Fitting an antibody Fv to a helical face of a phage tail terminator-like protein

This site posed a problem of mixed chemistry. On the phage tail terminator-like protein from Chromobacterium, helices and neighbouring loops set leucine, alanine and tryptophan among acidic and basic side chains. A binder had to cover the greasy parts without stranding the charges beside them.

Target sequence: MAIRRALESRLLAWADARELPVAWEAVAFTPPAGAYLKVFLMPAEPVNMDLDSGIREYGLFQVSICTPSGVGPQQAESLADELRDVFAVDEVIGPVRISKTPYRSPGLPSDTHFIVPVTIRYSTI

Starting antibody Fv: VH: EVQLVESGGGLVQPGGSLRLSCAASGFTIKFSKIHWVRQAPGKGLEWVAYIVAFLKKTYYADSVKGRFTISADTSKNTAYLQMNSLRAEDTAVYYCARLFRERVASGSLRYADHYWGQGTLVTVSS VL: DIQMTQSPSSLSASVGDRVTITCRASQSINNNLAWYQQKPGKAPKLLIYSASYLESGVPSRFSGSRSGTDFTLTISSLQPEDFATYYCQQYYSSAWTFGQGTKVEIK

In silico complex, binder last:
Amino acid sequence: MAIRRALESRLLAWADARELPVAWEAVAFTPPAGAYLKVFLMPAEPVNMDLDSGIREYGLFQVSICTPSGVGPQQAESLADELRDVFAVDEVIGPVRISKTPYRSPGLPSDTHFIVPVTIRYSTI
Amino acid sequence: EVQLVESGGGLVQPGGSLRLSCAASGFTIKFSKIHWVRQAPGKGLEWVAYIVAFLKKTYYADSVKGRFTISADTSKNTAYLQMNSLRAEDTAVYYCARLFRERVASGSLRYADHYWGQGTLVTVSS
Amino acid sequence: DIQMTQSPSSLSASVGDRVTITCRASQSINNNLAWYQQKPGKAPKLLIYSASYLESGVPSRFSGSRSGTDFTLTISSLQPEDFATYYCQQYYSSAWTFGQGTKVEIK
Repeated sequence: MAIRRALESRLLAWADARELPVAWEAVAFTPPAGAYLKVFLMPAEPVNMDLDSGIREYGLFQVSICTPSGVGPQQAESLADELRDVFAVDEVIGPVRISKTPYRSPGLPSDTHFIVPVTIRYSTI
Repeated sequence: EVQLVESGGGLVQPGGSLRLSCAASGFTIKFSKIHWVRQAPGKGLEWVAYIVAFLKKTYYADSVKGRFTISADTSKNTAYLQMNSLRAEDTAVYYCARLFRERVASGSLRYADHYWGQGTLVTVSS
Repeated sequence: DIQMTQSPSSLSASVGDRVTITCRASQSINNNLAWYQQKPGKAPKLLIYSASYLESGVPSRFSGSRSGTDFTLTISSLQPEDFATYYCQQYYSSAWTFGQGTKVEIK
């Protein structure tokens, strides 16, 4: 899928630069002890534009930043701030435009990791 | 479409300097790791350096440390290789390249986005 | 430093032959290995990435495999356009290293 490929390729470039393992959707992954990312693509129901304009697709690309528990939220928050620049609003990435500034949800503790979901909203051009 | 285009090669005397450019299109270099690789005539491929512009992170092969500097201008979407104190053994075709490290994943459409430029020739001779 | 030991350095073969080229990494690199084809005067062309995945547009006669730190490029039935030099490359480290190359020549 061209949308998934474009969004995941942009993320992969940044993740490679930061040396962060990525748990890709529906791919076997063993979480490391250190930080990693977990991704989901959530397409929304297509919206018909004017009959001559065709159909716009939109959706959410969620990147969850997972950092080791028990050391505070600073690493996850810093990475979430960077993601805001990686997927900056109005950025064109392949067939899509980032339609809103990425939103960081409140962090969620787990046994091994502190998890900060970042939601990236997009639409087709 | 992703493209990388090198320029700035030429003939230079030993001890001289040249600056190579790697102009990128179809993606932003700001968040990508950009590499330089060279190939001396009739020889194999040798990695030279890489940069990650937004992290200001650079790494160099031992053969070029202290003589070469890699940089980027994200506003021009261009990486540079400044080559100083050039030696005859630096004679090579210089390529810029982009490669994403990709986990092998059954059922996932993960491309290793490998893009190479066409190369630019640097000749260091008297 | 991750060393890539490629063999053979050259080989002669006829159209239709099965050709095997090997690379050994000096340490584990997981599946982070690529195979390139290079013809004189051209940039390297990617054939195989992630040890065994065919790049788009590459003929299915090319295949890659891994056993531990040993990697193999196989051409099942050599064609005239396959006479070239082949390189393996590890990208487990961002300080890339390449095999020395294998020149495949007409017998």

All structures and binding effects here were computed, and none was measured in a laboratory. HC and LC denote the binder's heavy and light chains, and residues without either label belong to the target. Numbering is sequential along each chain.

Trial 1 made the substitution HC R103H in CDR-H3, where the arginine only grazed target Val22 and Phe29. Predicted binding improved, and this became the running best. The histidine itself just brushed Leu12 and Trp24, but HC Phe31 gained contact with Trp14, while HC Phe100 and HC Arg101 engaged Asp16, the latter through a backbone hydrogen bond. The benefit was probably indirect, with a shorter side chain letting the loop settle.

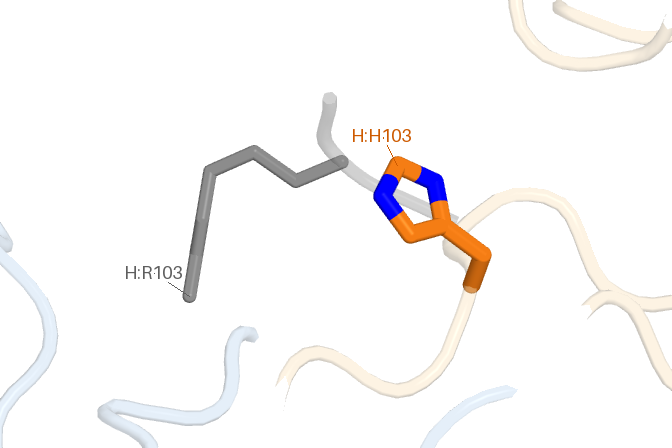
HC R103H with the old binder overlaid on the new pose, old side chain gray and new orange; target residues, blue in the close-ups, were too distant to draw here. Only one of the repeated predictions is pictured each time, with dashes for its possible hydrogen bonds; the description keeps to bonds found in a majority of the models.

Trial 2 tested HC L55R in CDR-H2, replacing a leucine that rested against target Arg18. The substitution was expected to lower affinity. The arginine hydrogen-bonded to the Ala17 backbone but put its positive charge beside Arg18, and repulsion may have outweighed the new bond. HC Phe31 also lost Trp14, and HC Asp113 lost its salt bridge to Arg5.

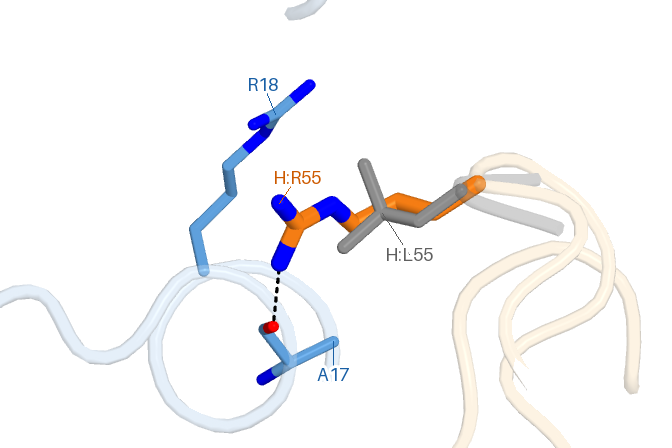
HC L55R with target Ala17 and Arg18.

Trial 3 was HC D113T, at a CDR-H3 aspartate that formed a salt bridge with Arg5 and a hydrogen bond with Ser9. The variant was modelled to engage the target far less strongly than the running best did. Threonine held no steady contact, the pose shifted, and HC Phe100 came away from Leu12, Ala13 and Asp16. New contacts from HC Arg101 and HC His103 did not compensate, suggesting that the aspartate had helped position the loop.

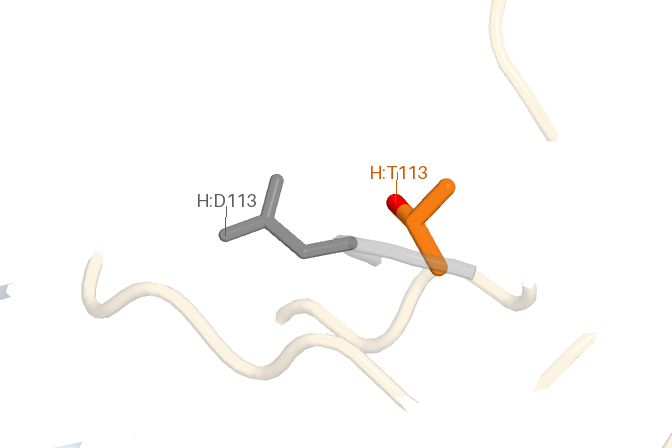
HC D113T with the old binder overlaid on the new pose and no target residue near enough to draw.

Trial 4 introduced HC L109W, where the CDR-H3 leucine lay against Met1. The prediction classed it as affinity-neutral, and it was not kept. Tryptophan reached Glu8 and Leu12, but the backbone hydrogen bond from HC Arg101 to Asp16 disappeared. Gain and loss may have cancelled.

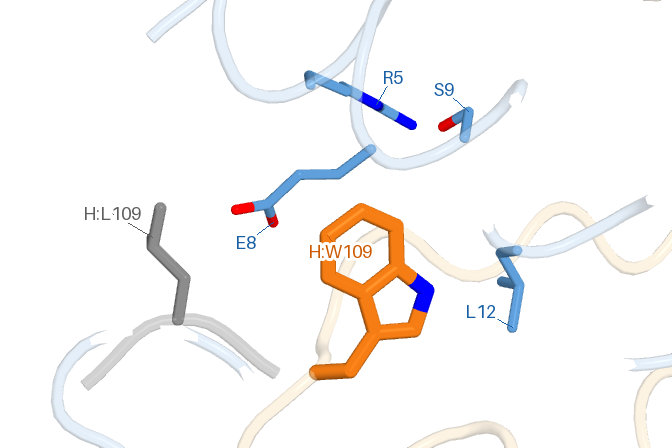
HC L109W with the old binder overlaid on the new pose, showing target Arg5, Glu8, Ser9 and Leu12.

Trial 5 brought HC F31E into CDR-H1, where the phenylalanine sat against Trp14, Asp85 and Val86. The variant was predicted to be strongly affinity-lowering. No reliable pose emerged, so there were no new contacts to interpret. Plausibly, a carboxylate was a poor replacement for a ring on a largely nonpolar patch bordered by acidic Asp85.

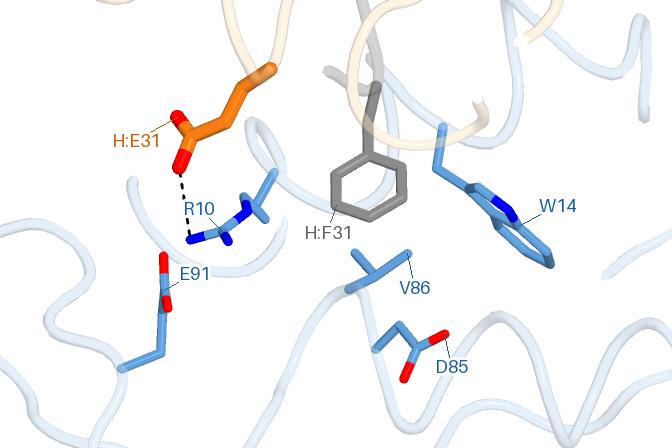
HC F31E with target Arg10, Trp14, Asp85, Val86 and Glu91.

Trial 6 replaced the same ring, with its contacts to Trp14, Asp85 and Val86, through HC F31V. Predicted binding deteriorated sharply. Valine touched Ala13 and Val86 in a shifted pose and no longer reached Trp14. Being hydrophobic was apparently not enough without the ring's reach and flat surface.

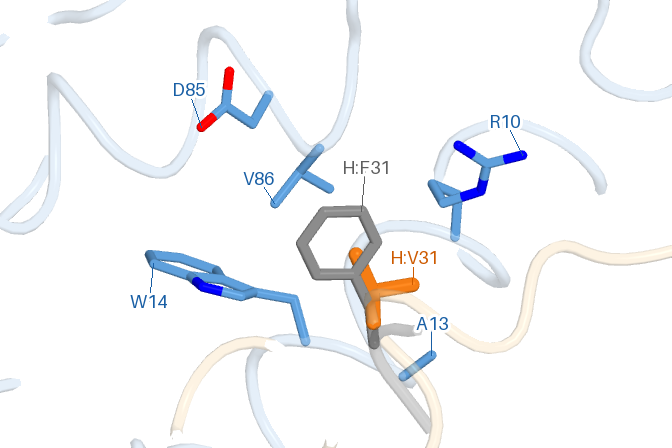
HC F31V with target Arg10, Ala13, Trp14, Asp85 and Val86.

Trial 7 tested HC L109P, exchanging the leucine that contacted Met1. It was expected to leave affinity about intact, and the running best stayed. Proline made no lasting contact, and the salt bridge between HC Asp113 and Arg5 was lost. Neither interaction seemed essential, so that salt bridge alone probably did not explain trial 3.

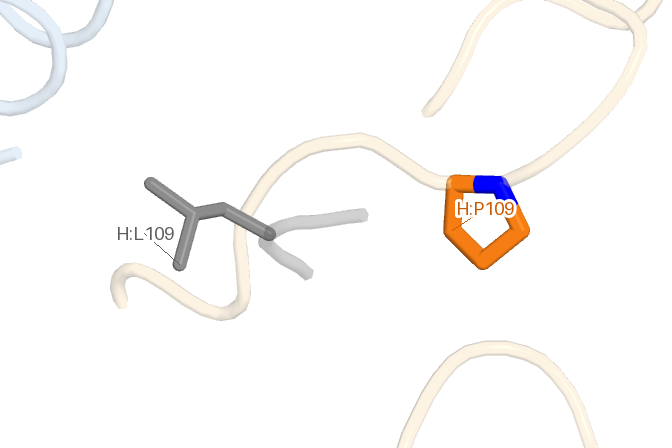
HC L109P with the old binder overlaid on the new pose and no target residue within drawing range.

Trial 8 was HC F31R, again at the ring spanning Trp14, Asp85 and Val86. In the model, this variant bound far less strongly than the running best did. Arginine kept Val86 and hydrogen-bonded to the Asp85 backbone, but it lost Trp14 and approached the like charge of Arg10. Elsewhere, HC Lys33 gained a salt bridge to Glu19 while HC Asp113 lost its own to Arg5. With acidic, basic and small nonpolar replacements all faring badly, the missing aromatic ring was the likeliest common cause.

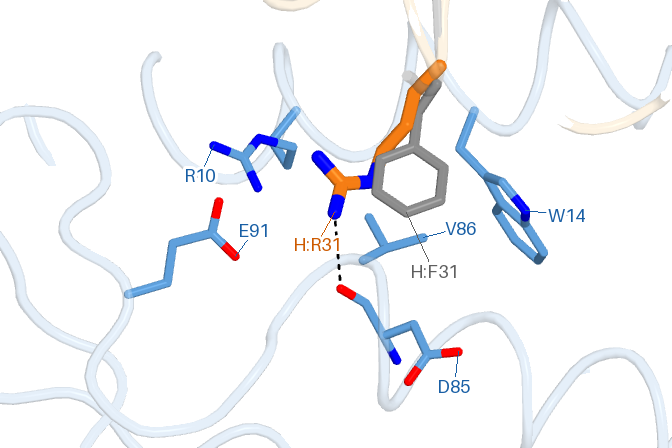
HC F31R with target Arg10, Trp14, Asp85, Val86 and Glu91.

Trial 9 combined HC F100N+S106D in CDR-H3. The phenylalanine had covered Leu12, Ala13 and Asp16, and the serine had touched Arg4 and hydrogen-bonded to Glu8. The pair was computed to be affinity-enhancing and became the running best. HC Asn100 retained Leu12 and Ala13, whereas HC Asp106 had no steady partner. HC Glu102 now lay against Trp24 and hydrogen-bonded to it, and HC Phe54 reached Glu82, although the salt bridge from HC Asp113 to Arg5 went. The loop may have found a better fit, but neither substitution could be credited alone.

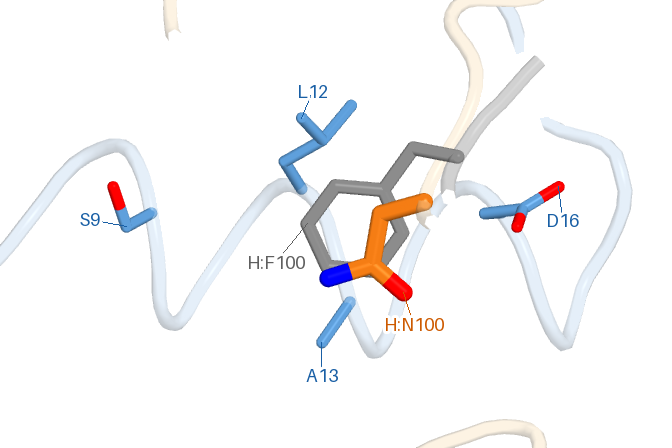
HC F100N with target Ser9, Leu12, Ala13 and Asp16.

Trial 10 made HC E102I, at the glutamate that rested on Trp24 and hydrogen-bonded to it. The variant came out as affinity-lowering in the prediction. Isoleucine merely grazed Leu12, while HC His103 lost Glu19 and HC Val104 lost Phe29. An indole offers an NH donor as well as a greasy face, and isoleucine could not accept that bond, which may have loosened the neighbouring residues.

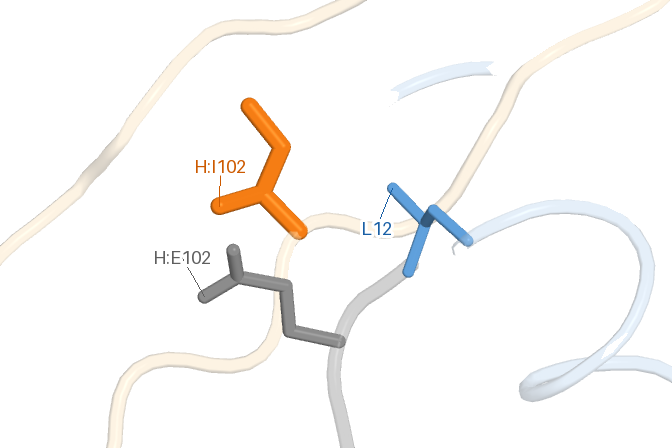
HC E102I with the old binder overlaid on the new pose, showing target Leu12.

Trial 11 tried HC E102F at that same partner of Trp24. Predicted binding deteriorated. The ring found no stable contact, HC Val104 again left Phe29, and HC Phe31 lost Trp14. Aromatic stacking did not materialize to replace the hydrogen bond.

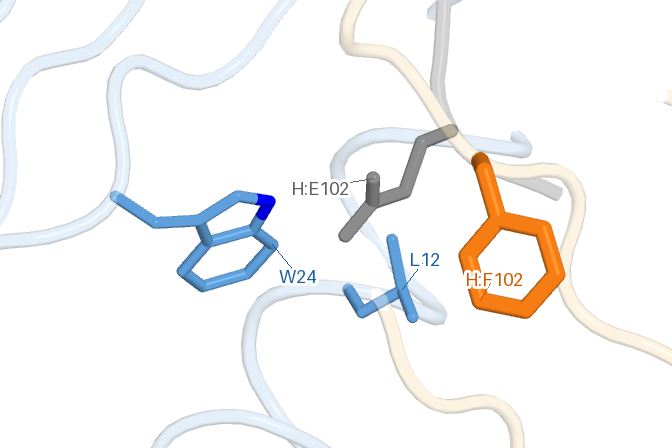
HC E102F with target Leu12 and Trp24.

Trial 12 introduced HC L99G, at a CDR-H3 leucine in only marginal contact with Asp16. It was expected to raise affinity and was carried forward. Glycine was just as marginal, but HC Phe31 gained a backbone-to-backbone hydrogen bond with Trp14, and HC Leu109 and HC Asp113 both settled against Leu12. Less bulk or more backbone freedom probably let the loops seat better.

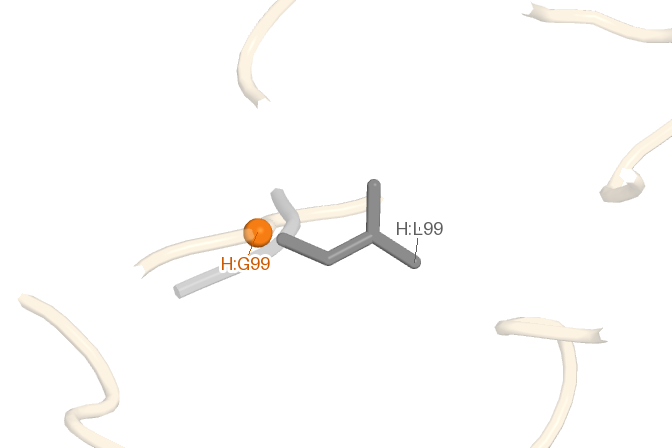
HC L99G, with no target residue close enough to draw.

Trial 13 was HC E102R, where the glutamate now contacted Leu12 as well as Trp24 and still hydrogen-bonded to the latter. The variant was predicted to engage the target much less strongly than the running best did. Arginine touched both residues but made no hydrogen bond. HC His103 lost Asp16 and HC Leu109 lost Leu12, although HC Arg101 gained a salt bridge to Asp16. Like isoleucine and phenylalanine, arginine lacked a side-chain acceptor, suggesting that contact alone was insufficient here.

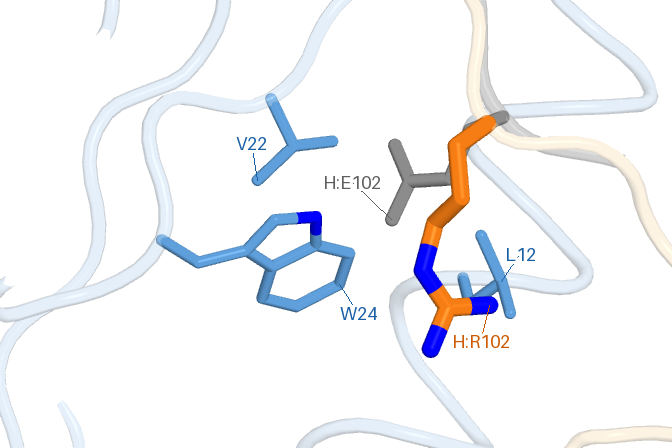
HC E102R with target Leu12, Val22 and Trp24.

Trial 14 paired HC S32E+Y111G. The CDR-H1 serine skimmed Ala13, and the CDR-H3 tyrosine leaned on Arg5. The computed effect was strongly affinity-reducing. The glutamate still only skimmed Ala13, the glycine held no contact, and the pose moved. HC Val52 gained Ala17, but HC Phe31 lost its hold on Trp14 and HC Arg98 lost a hydrogen bond to Ser9. Either the added charge or the missing ring could have been responsible.

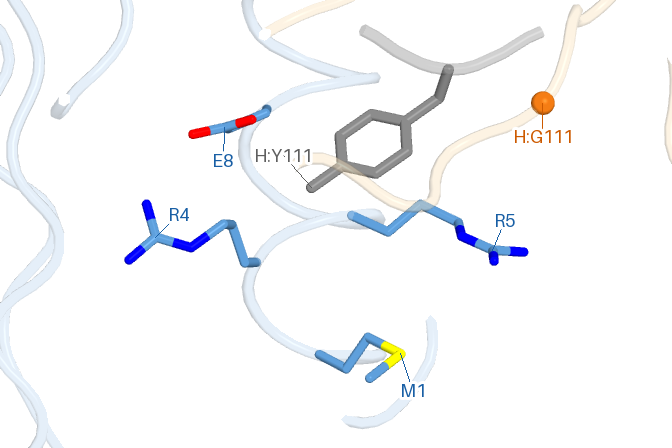
HC Y111G with target Met1, Arg4, Arg5 and Glu8.

Trial 15 combined HC L55T+Y115F, at a leucine then lightly touching Ala17 and Arg18 and a CDR-H3 tyrosine lightly touching Arg5. The variant was predicted to be markedly affinity-lowering. Threonine brushed Arg18, and phenylalanine had no steady partner. HC Arg101 gained a salt bridge to Asp16, but HC Arg98 lost a bond to Ser9, and packing lapsed between HC Asn100 and Asp16 and between HC Glu102 and Trp24. The faint original contacts did not explain so large a drop, and neither substitution was isolated.

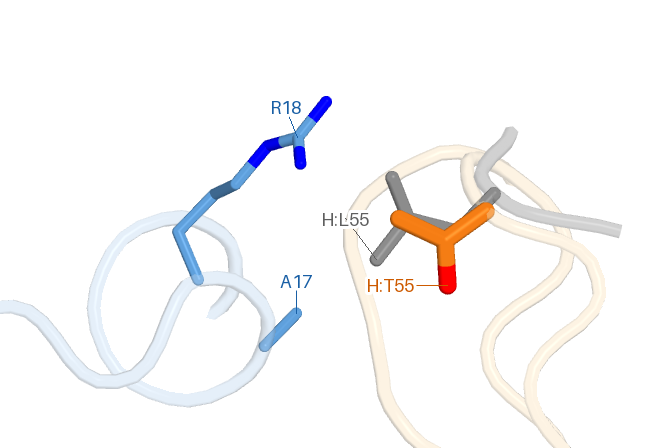
HC L55T with target Ala17 and Arg18.

Trial 16 tested HC R98L at the base of CDR-H3, where the arginine hydrogen-bonded to both the backbone and side chain of Ser9. Predicted binding deteriorated greatly. Leucine made no steady contact, HC Phe31 lost its backbone bond to Trp14, and HC Glu102 lost its packing against Leu12 and Trp24. The arginine's long reach and donor groups probably helped keep the binder in register on the helix.

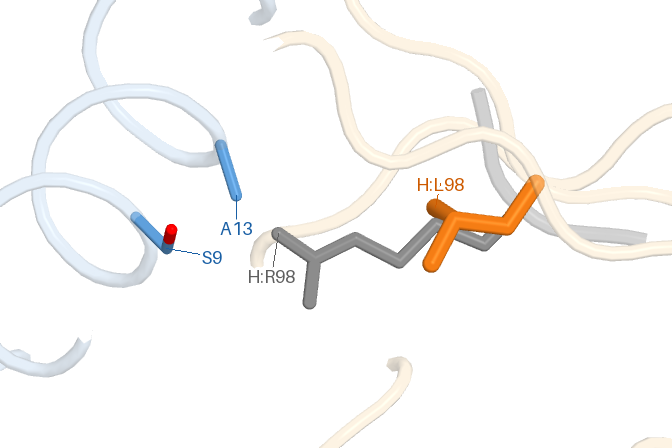
HC R98L with target Ser9 and Ala13.

The overall best was the design from trial 12, carrying HC L99G+F100N+R103H+S106D with the LC unchanged. It was predicted to bind far better than the start, with a confidently modelled interface.

Final sequence: VH: EVQLVESGGGLVQPGGSLRLSCAASGFTIKFSKIHWVRQAPGKGLEWVAYIVAFLKKTYYADSVKGRFTISADTSKNTAYLQMNSLRAEDTAVYYCARGNREHVADGSLRYADHYWGQGTLVTVSS VL: DIQMTQSPSSLSASVGDRVTITCRASQSINNNLAWYQQKPGKAPKLLIYSASYLESGVPSRFSGSRSGTDFTLTISSLQPEDFATYYCQQYYSSAWTFGQGTKVEIK

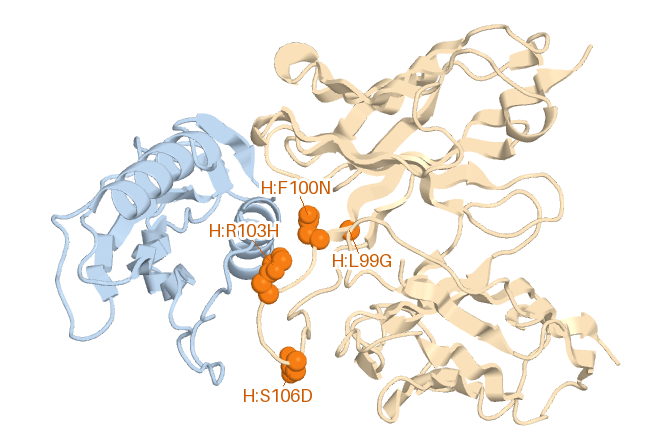
The whole final complex, with the target pale blue, the binder pale orange and side chains differing from the start shown as orange spheres.

For this target, the predictions favored an HC-led interface with an aromatic ring at HC 31 across Trp14, Asp85 and Val86, a long hydrogen-bond donor at HC 98 for Ser9, and an acceptor at HC 102 for Trp24. They also favored aspartate over threonine at HC 113, even though its partners changed. In the final model, HC Lys33, HC Arg101 and HC His103 made polar contacts with Asp16, HC Arg110 paired with Glu8, and HC Phe54 covered Trp14, Ala17 and Arg18.

Within CDR-H3, the predictions preferred less bulk, with glycine at HC 99, histidine at HC 103, and asparagine at HC 100 alongside aspartate at HC 106. HC 109 was tolerant of very different shapes. The predictions argued against placing a positive charge beside Arg18, giving up the ring at HC 31, or trading the hydrogen bonds to Ser9 and Trp24 for hydrophobic bulk.